Nanobody variants against an IS200/IS605 family transposase

A loop phenylalanine, touched by several nanobody side chains at once, is the most distinctive residue of this site on a bacterial IS200/IS605 family transposase. All the structures and binding outcomes described here come from computation, and none has been measured.

Target sequence: MRKPYTQLFVHLVWATWDRLPLLDHALRPRVYRCIQAEAFKVGCEVGAIGGIEDHVHVLARCSPAVSVSNLVKQIKGSSSRMVQRELRPGEFFKWQGSYGAFSIAETNIQAVRRYIRRQEEHHRTGRLNATLERTVIDD

Starting nanobody: QLQLVESGGGLVQAGGSMRLSCAASGSIIGKLMGWHRQAPGKQRELVAAIHNESTFYDDSVKGRFTISRDNTKNTVYLQMNSLKVEDTAVYYCARGRPRDGSKTYWGQGTQVTVSS

A model of the two together, with the target as the first chain:
């Protein structure tokens, strides 16, 4: 069967447990590389990845067969295990139990990529996109 | 430099209780504090953690162990109830990595031995 033509993009965001600053500069590149590799295995291509010490943003293009929840489970689970077992054994590392996921229109892809690539600048200056930073349902 | 000193370990019969204490040489307010354990031949594993009012427990100890702290004494506690032989380990107090990314601070450990 021929593959369908799709342009399905999601923005994912999630934090460390209790927003602790667990993602230092040495750890981030390794965590991001793991996330990219695991997303590819489940049928998604990461177009941008970024964050600061307490959260991660991912822009991914996904096959129509991929559920967002399964993608998130795989990339959070694999990256957490890698940190716990290989990079920082014996140390505390946990992700939050939730995540934010947002479909992204093609016309917005470049703006979202820039936002993800400049996370330290955005958080330093306070120029944040409140929607893209949301990881939980407000009460 | 922060120092962590554990106390309260020892020998206890299965089904018994024990309370571990960890005295810190500096403030623990706002810090991630935790208890880890290492049984013979195993890797050190997280048992419980506390940050402000949030707590985490490994599934093997949920309902039996309680982590708490006294910020005025810079002390973290681990109350261990319904102890099992498999809880036998050296227990370590830890302060998680600070924001600047330097290493986790570890105590020297206290032995807990649970006899049947």
């Amino acid at each position: 069967m021929r593959k369908p033509y799709t342009q399905l993009f999601v923005h994912l965001v999630w934090a460390t447990w209790d927003r602790l600053p667990l993602l230092d500069h040495a750890l981030r590149p390794r965590v991001y590389r793991c996330i990219q590799a695991e997303a590819f295995k489940v049928g998604c291509e990461v177009g941008a990845i970024g964050g600061i010490e307490d959260h991660v943003h991912v822009l991914a293009r996904c096959s129509p067969a991929v559920s967002v929840s399964n993608l998130v489970k795989q990339i959070k689970g694999s990256s957490s295990r890698m940190v716990q077992r290989e990079l920082r054994p014996g140390e505390f590392f946990k992700w939050q139990g939730s995540y934010g996921a947002f479909s992204i229109a093609e016309t917005n892809i470049q703006a979202v990529r820039r936002y993800i690539r400049r996370q330290e600048e955005h958080h330093r200056t306070g120029r944040l996109n409140a929607t893209l930073e949301r990881t939980v349902i407000d009460d | 430099q922060l120092q962590l000193v554990e106390s309260g370990g020892g020998l206890v019969q299965a089904g018994g209780s024990m309370r571990l204490s960890c005295a810190a040489s500096g403030s623990i307010i706002g810090k991630l504090m935790g208890w880890h354990r290492q049984a013979p031949g195993k890797q050190r594993e997280l048992v419980a953690a506390i940050h402000n009012e949030s707590t985490f427990y490994d599934d093997s100890v949920k309902g039996r162990f309680t982590i708490s702290r006294d910020n005025t004494k810079n002390t973290v506690y681990l109350q261990m109830n319904s102890l099992k032989v498999e809880d036998t380990a050296v227990y370590y107090c830890a302060r998680g990595r600070p924001r600047d990314g330097s290493k986790t601070y570890w105590g020297q450990g206290t032995q807990v031995t649970v006899s049947s």

Numbering runs sequentially along each chain and follows no antibody scheme. The phenylalanine is target F92, which lies near R88, G90, E91 and K94. A second stretch of target loop supplies W17, D18, L20, P21, L22, D24 and H25.

In the starting design, binder L32, L46, A49 and F56 surround target F92. Binder H51 and S54 in CDR2 hydrogen-bond to target D18, while CDR3 reaches target P21, R88 and E91. Each variant is a single mutation in the binder, made on the running best and compared with it.

1. G101->N replaces a CDR3 glycine that only grazes target D24. The variant is predicted to bind worse, so the starting design remains the running best. The asparagine cannot be placed with confidence, which leaves no contacts to explain the result. The loop may need glycine's backbone freedom here, but that is a guess.

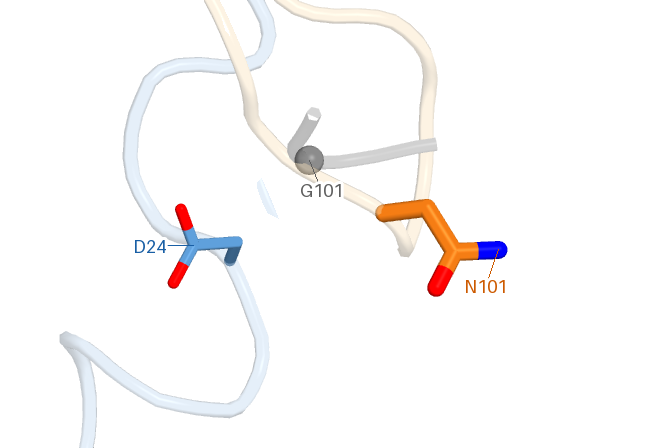
G101->N near target D24, with the old residue in gray, the new one in orange and the target's residues in blue. Throughout, dashed lines are the polar contacts of just the one model drawn; the text goes by what most predictions agree on, which may be fewer bonds.

2. G96->F puts an aromatic ring at a CDR3 position where glycine has no consistent contact with the target. This is predicted to strengthen binding, and F96 is carried forward. The ring lies against target E91 and F92. Elsewhere, binder H51 gains target W17 and binder P98 gains target L22, while binder R97 loses its salt bridge to E91 and leaves the like-charged R88. The ring probably fills empty space beside F92, though the shifts around it may contribute.

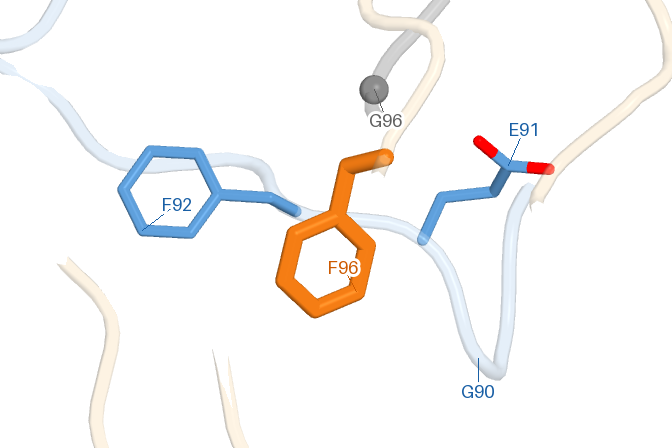
G96->F with target G90, E91 and F92.

3. D100->R reverses the charge of a CDR3 residue that rests against target D24. Predicted binding is about the same, and D100 stays. The arginine hardly reaches D24, and binder T104 loses its hydrogen bond to target E91. You might expect a gain from replacing one of two neighbouring acids with a base, but no salt bridge forms in the model.

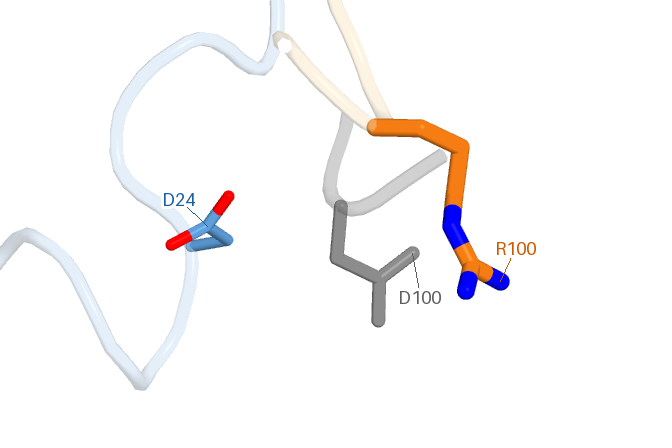
D100->R beside target D24.

4. D100->Y swaps the same aspartate, next to target D24, for a neutral aromatic residue. There is no real change in predicted binding, so the running best stands. The tyrosine keeps the D24 contact, and binder R97 recovers its salt bridge to target E91 while again approaching R88. Binder P98 loses target L22, and T104 loses its bond to E91. These gains and losses may simply cancel.

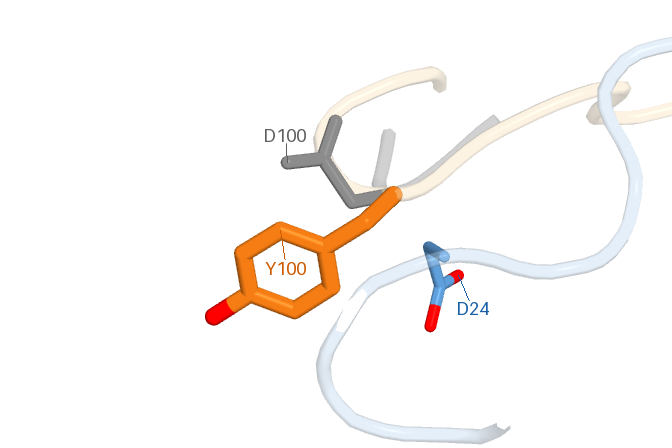
D100->Y beside target D24.

5. R99->G removes a long CDR3 side chain that lies against target P21. The variant is predicted to bind better and becomes the running best. G99 now makes a backbone-to-backbone hydrogen bond with P21. A likely reason is that glycine lets the loop adopt a shape in which its amide can reach the proline's carbonyl, an interaction that needs no side chain.

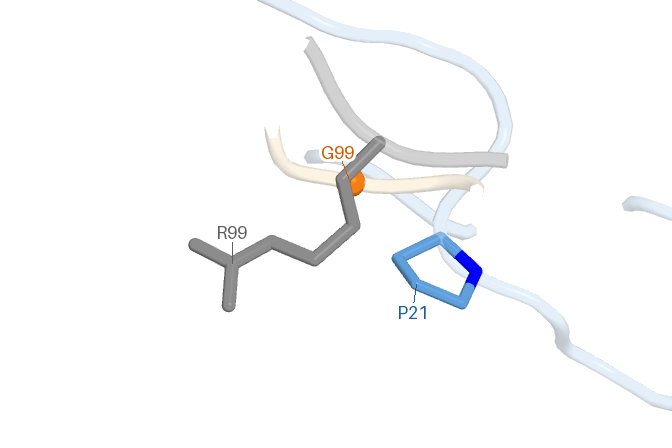
R99->G with target P21.

6. T104->K exchanges a CDR3 threonine, hydrogen-bonded to target E91, for a long, positively charged residue. Binding is predicted to weaken sharply, and T104 is kept. No reliable pose emerges for the lysine, so the cause is uncertain. Both D100 variants lose the same hydrogen bond at little cost, which suggests that the trouble lies in accommodating lysine itself.

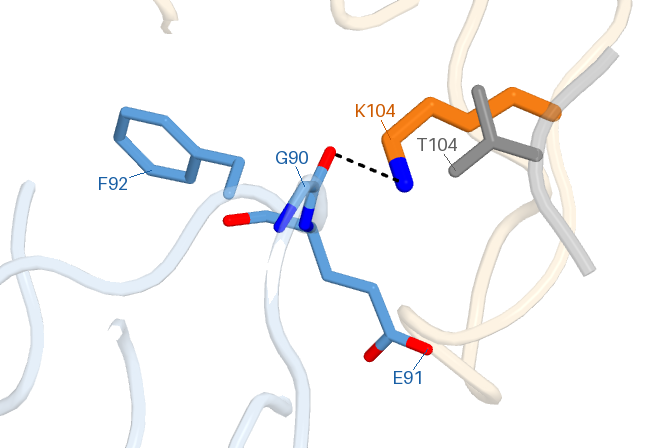
T104->K with target G90, E91 and F92.

7. G99->I places a branched side chain on the glycine whose backbone bonds to target P21. This variant is predicted to bind far worse, so G99 stays. Isoleucine touches target P21 and D24, but the backbone bond disappears and binder P98 loses both P21 and L22. Binder R97 gains salt bridges to target D24 and E91, while moving close to R88. With arginine and isoleucine both behind glycine, a close backbone fit seems to matter more here than side-chain contact.

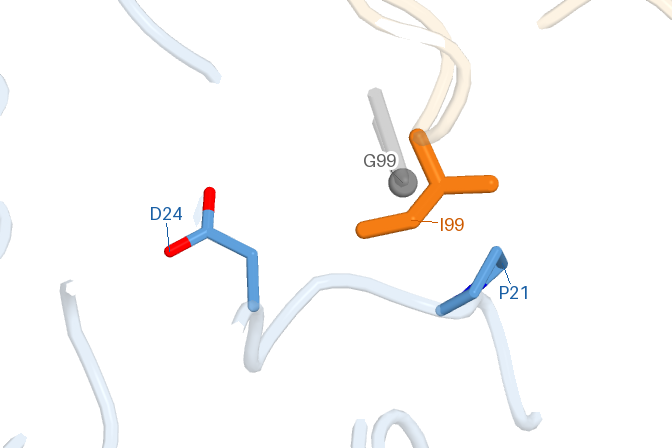
G99->I with target P21 and D24.

8. L32->I changes only the branching of a CDR1 side chain that touches target L20 and F92. The mutation is predicted to weaken binding greatly and is dropped. Isoleucine still reaches both residues, but binder P98 loses target L22 and binder T104 loses its bond to target E91. Those changes hardly explain so large an effect. Branching next to the backbone may disturb how this position fits against CDR3.

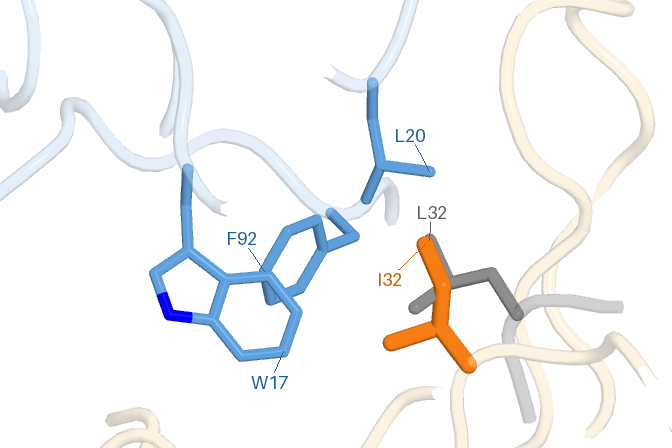
L32->I among target W17, L20 and F92.

9. A49->L enlarges a CDR2 residue whose methyl group meets target F92. The result is much worse predicted binding, and A49 remains. Leucine touches F92 itself, but binder L32 loses that ring, and binder F96 loses both it and target E91. The longer side chain probably crowds F92 away from its other partners.

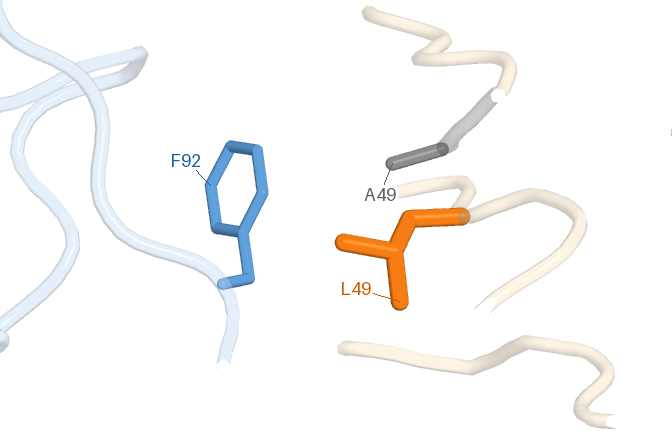
A49->L against target F92.

10. A49->G goes the other way, deleting the methyl group that contacts target F92. The variant is predicted to bind far worse, so alanine stays. Glycine loses F92 and makes only a glancing contact with target W17. Removing the methyl may leave a gap beside the ring, and the extra flexibility could also loosen this part of the binder.

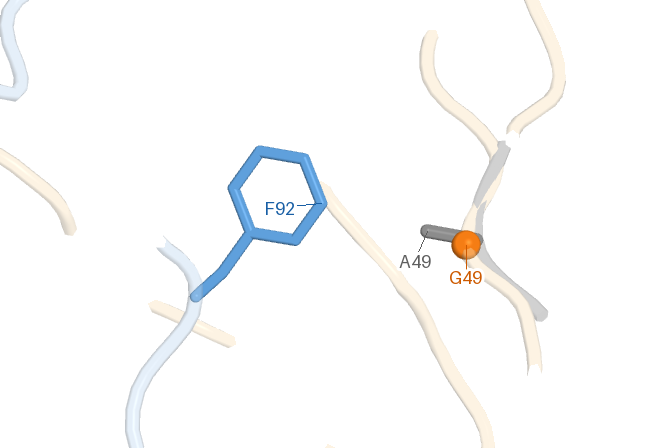
A49->G near target F92.

11. S54->L replaces a CDR2 serine that touches target W17 and D18 and hydrogen-bonds to D18. This is predicted to weaken binding, and the running best is unchanged. Leucine keeps contact with both residues but cannot supply the hydrogen bond. The likely cost is that a charged carboxylate trades a polar partner for a greasy neighbour.

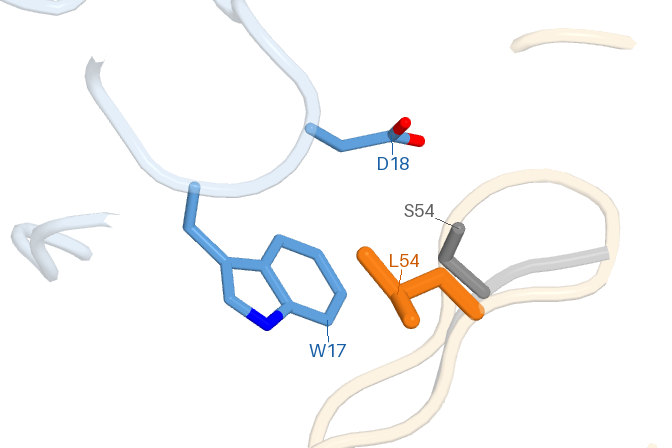
S54->L with target W17 and D18.

12. S54->Y puts a hydroxyl-bearing ring in place of that serine, which sits by target W17 and bonds to D18. Predicted binding is far worse, and S54 is retained. Tyrosine lies against both residues without forming the hydrogen bond. Its hydroxyl is presumably too far from the backbone to stand in for serine's, and its bulk may explain why it costs more than leucine.

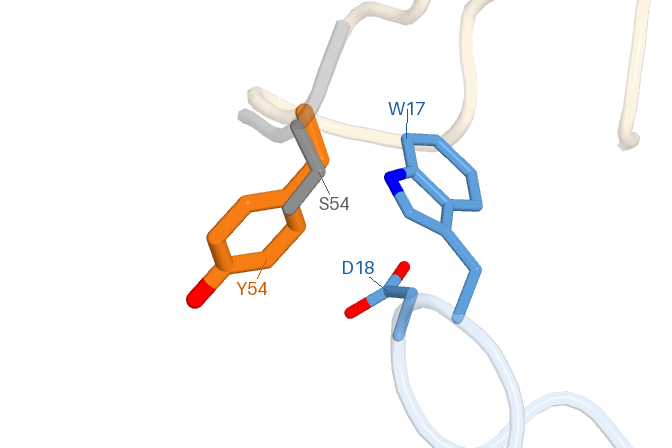
S54->Y with target W17 and D18.

13. F96->V shrinks the CDR3 residue lying against target E91 and F92 while keeping it hydrophobic. The variant is predicted to bind much worse, so F96 stays. Valine makes no lasting target contact, and binder T104 loses its bond to E91. Binder D100 gains hydrogen bonds to target H25 but also comes close to the like charge of D24. Valine, like the original glycine, appears too short to reach F92.

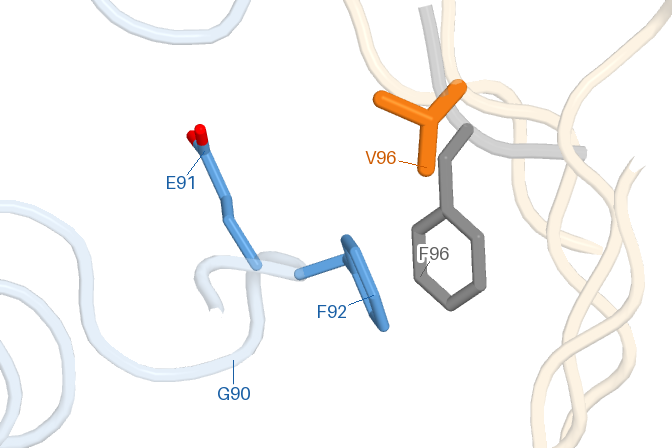
F96->V with target G90, E91 and F92.

14. P98->V replaces a CDR3 proline in contact with target P21 and L22. The mutation is predicted to strengthen binding and joins the running best. Valine keeps both contacts and adds target L20. Binder R97 now forms a salt bridge with target D24 and lies against E91, though near R88, while binder F96 loses its contact with E91 and T104 its hydrogen bond. Fuller coverage of the target's hydrophobic L20, P21 and L22 is a plausible reason, perhaps helped by lifting proline's backbone constraint.

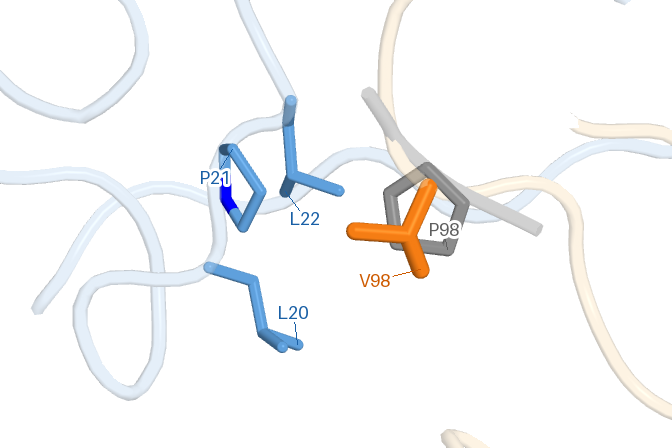
P98->V alongside target L20, P21 and L22.

15. S54->G strips away the side chain that touches target W17 and hydrogen-bonds to D18. This variant is predicted to bind worse and is set aside. Glycine just brushes W17 and no longer engages D18. Since no bulk is added, the result suggests that serine makes a useful contribution of its own beyond being small.

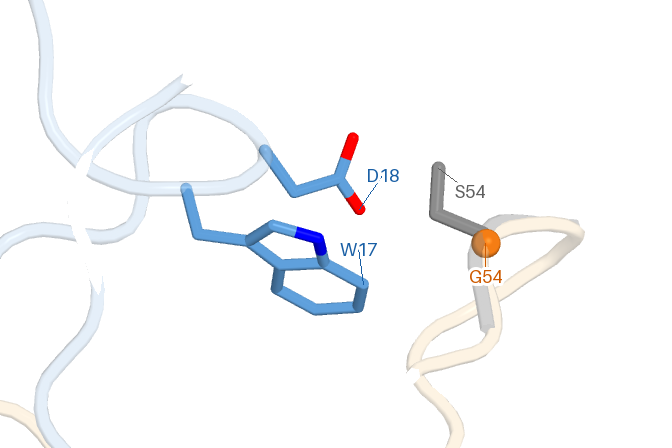
S54->G with target W17 and D18.

16. S54->Y comes up again, now on the design carrying V98, where serine still contacts target W17 and bonds to D18. As before, it is predicted to weaken binding greatly, and serine stays. Tyrosine touches both residues but makes no hydrogen bond. The mismatch looks local to CDR2, since the change in CDR3 does not relieve it.

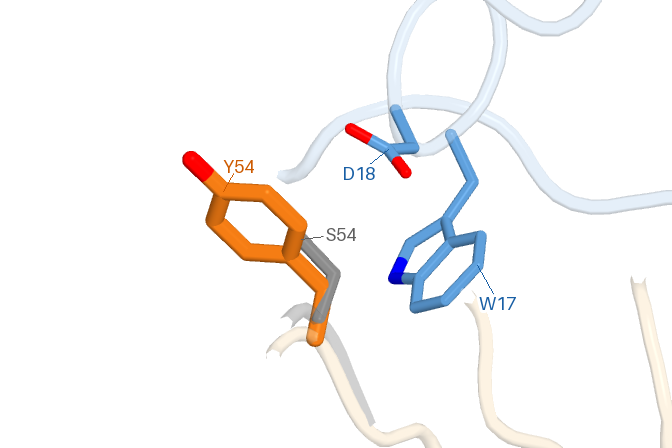
S54->Y in the V98 design, with target W17 and D18.

17. F96->Y adds a hydroxyl to the ring resting on target F92. Binding is predicted to stay roughly level, so the running best keeps F96. Tyrosine contacts target E91 as well as F92. Binder R97 touches target R88 and loses its salt bridge to D24, and binder D100 settles against target H25. Set beside glycine and valine, this suggests that the large ring matters and the hydroxyl adds no net benefit.

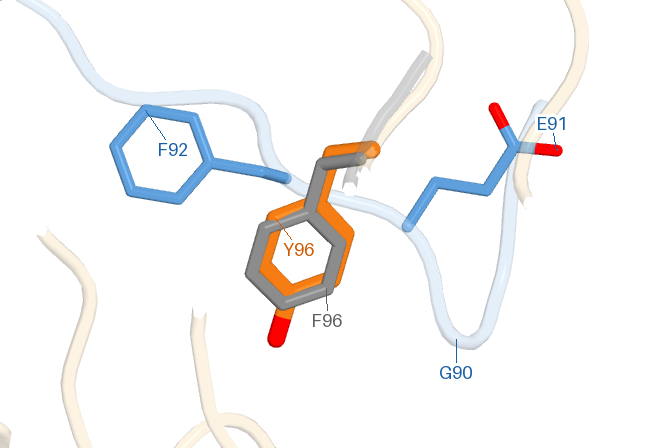
F96->Y with target G90, E91 and F92.

18. A49->V adds two methyl groups to the alanine touching target F92. The variant is predicted to bind about equally well, and A49 is kept. Valine holds on to F92 and also reaches target W17, while binder F56 loses its contact with F92. That looks like an even trade, in a space that apparently admits valine but not the longer leucine.

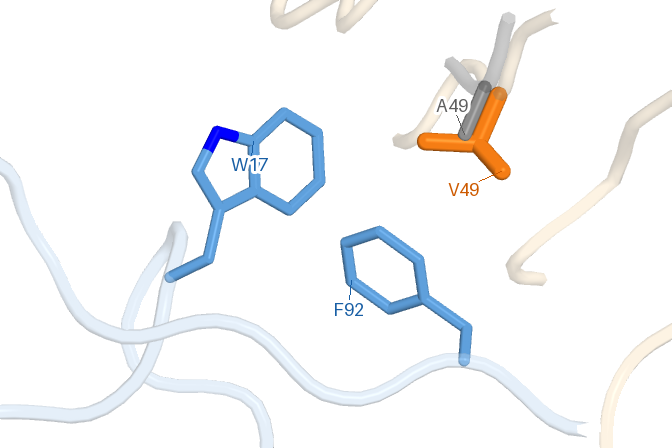
A49->V with target W17 and F92.

The best design overall is variant 14, which carries G96->F + P98->V + R99->G and is predicted to bind far better than the start. All three mutations lie in CDR3, and the interface is modelled with confidence.

Final nanobody: QLQLVESGGGLVQAGGSMRLSCAASGSIIGKLMGWHRQAPGKQRELVAAIHNESTFYDDSVKGRFTISRDNTKNTVYLQMNSLKVEDTAVYYCARFRVGDGSKTYWGQGTQVTVSS

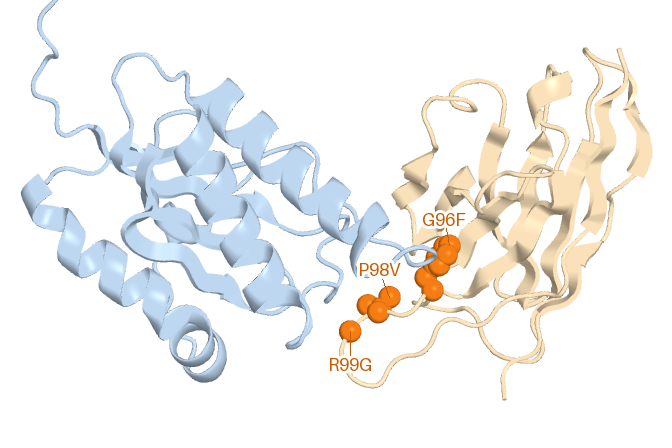
The whole final complex, with the target in pale blue, the binder in pale orange and the side chains that differ from the start as orange spheres.

Against this target, the predictions favor a closely fitted hydrophobic pocket around F92, built from binder L32, L46, A49, F56 and F96. Position 96 does best with an aromatic ring, either phenylalanine or tyrosine. Position 49 suits alanine or valine, and position 32 prefers leucine even to its isomer. Binder L46 and F56 are never varied, so their role rests on modelled contacts alone.

Along the other target loop, the predictions favor serine at binder 54, which joins H51 in hydrogen-bonding to target D18. They also favor valine at binder 98 to cover target L20, P21 and L22, and glycine at 99 to bond with the backbone of P21. Binder 100 is more forgiving, with aspartate, arginine and tyrosine faring alike.

The mutations to avoid, on these predictions, are those that overfill or empty position 49, shorten 96, put isoleucine at 32, put a bulky side chain at 99, or give up the short polar reach of S54. Asparagine at 101 and lysine at 104 are also disfavored, for less clear reasons. An acid on the target is not enough to justify a positive charge on the binder, as neither arginine at 100 nor lysine at 104 improves predicted binding.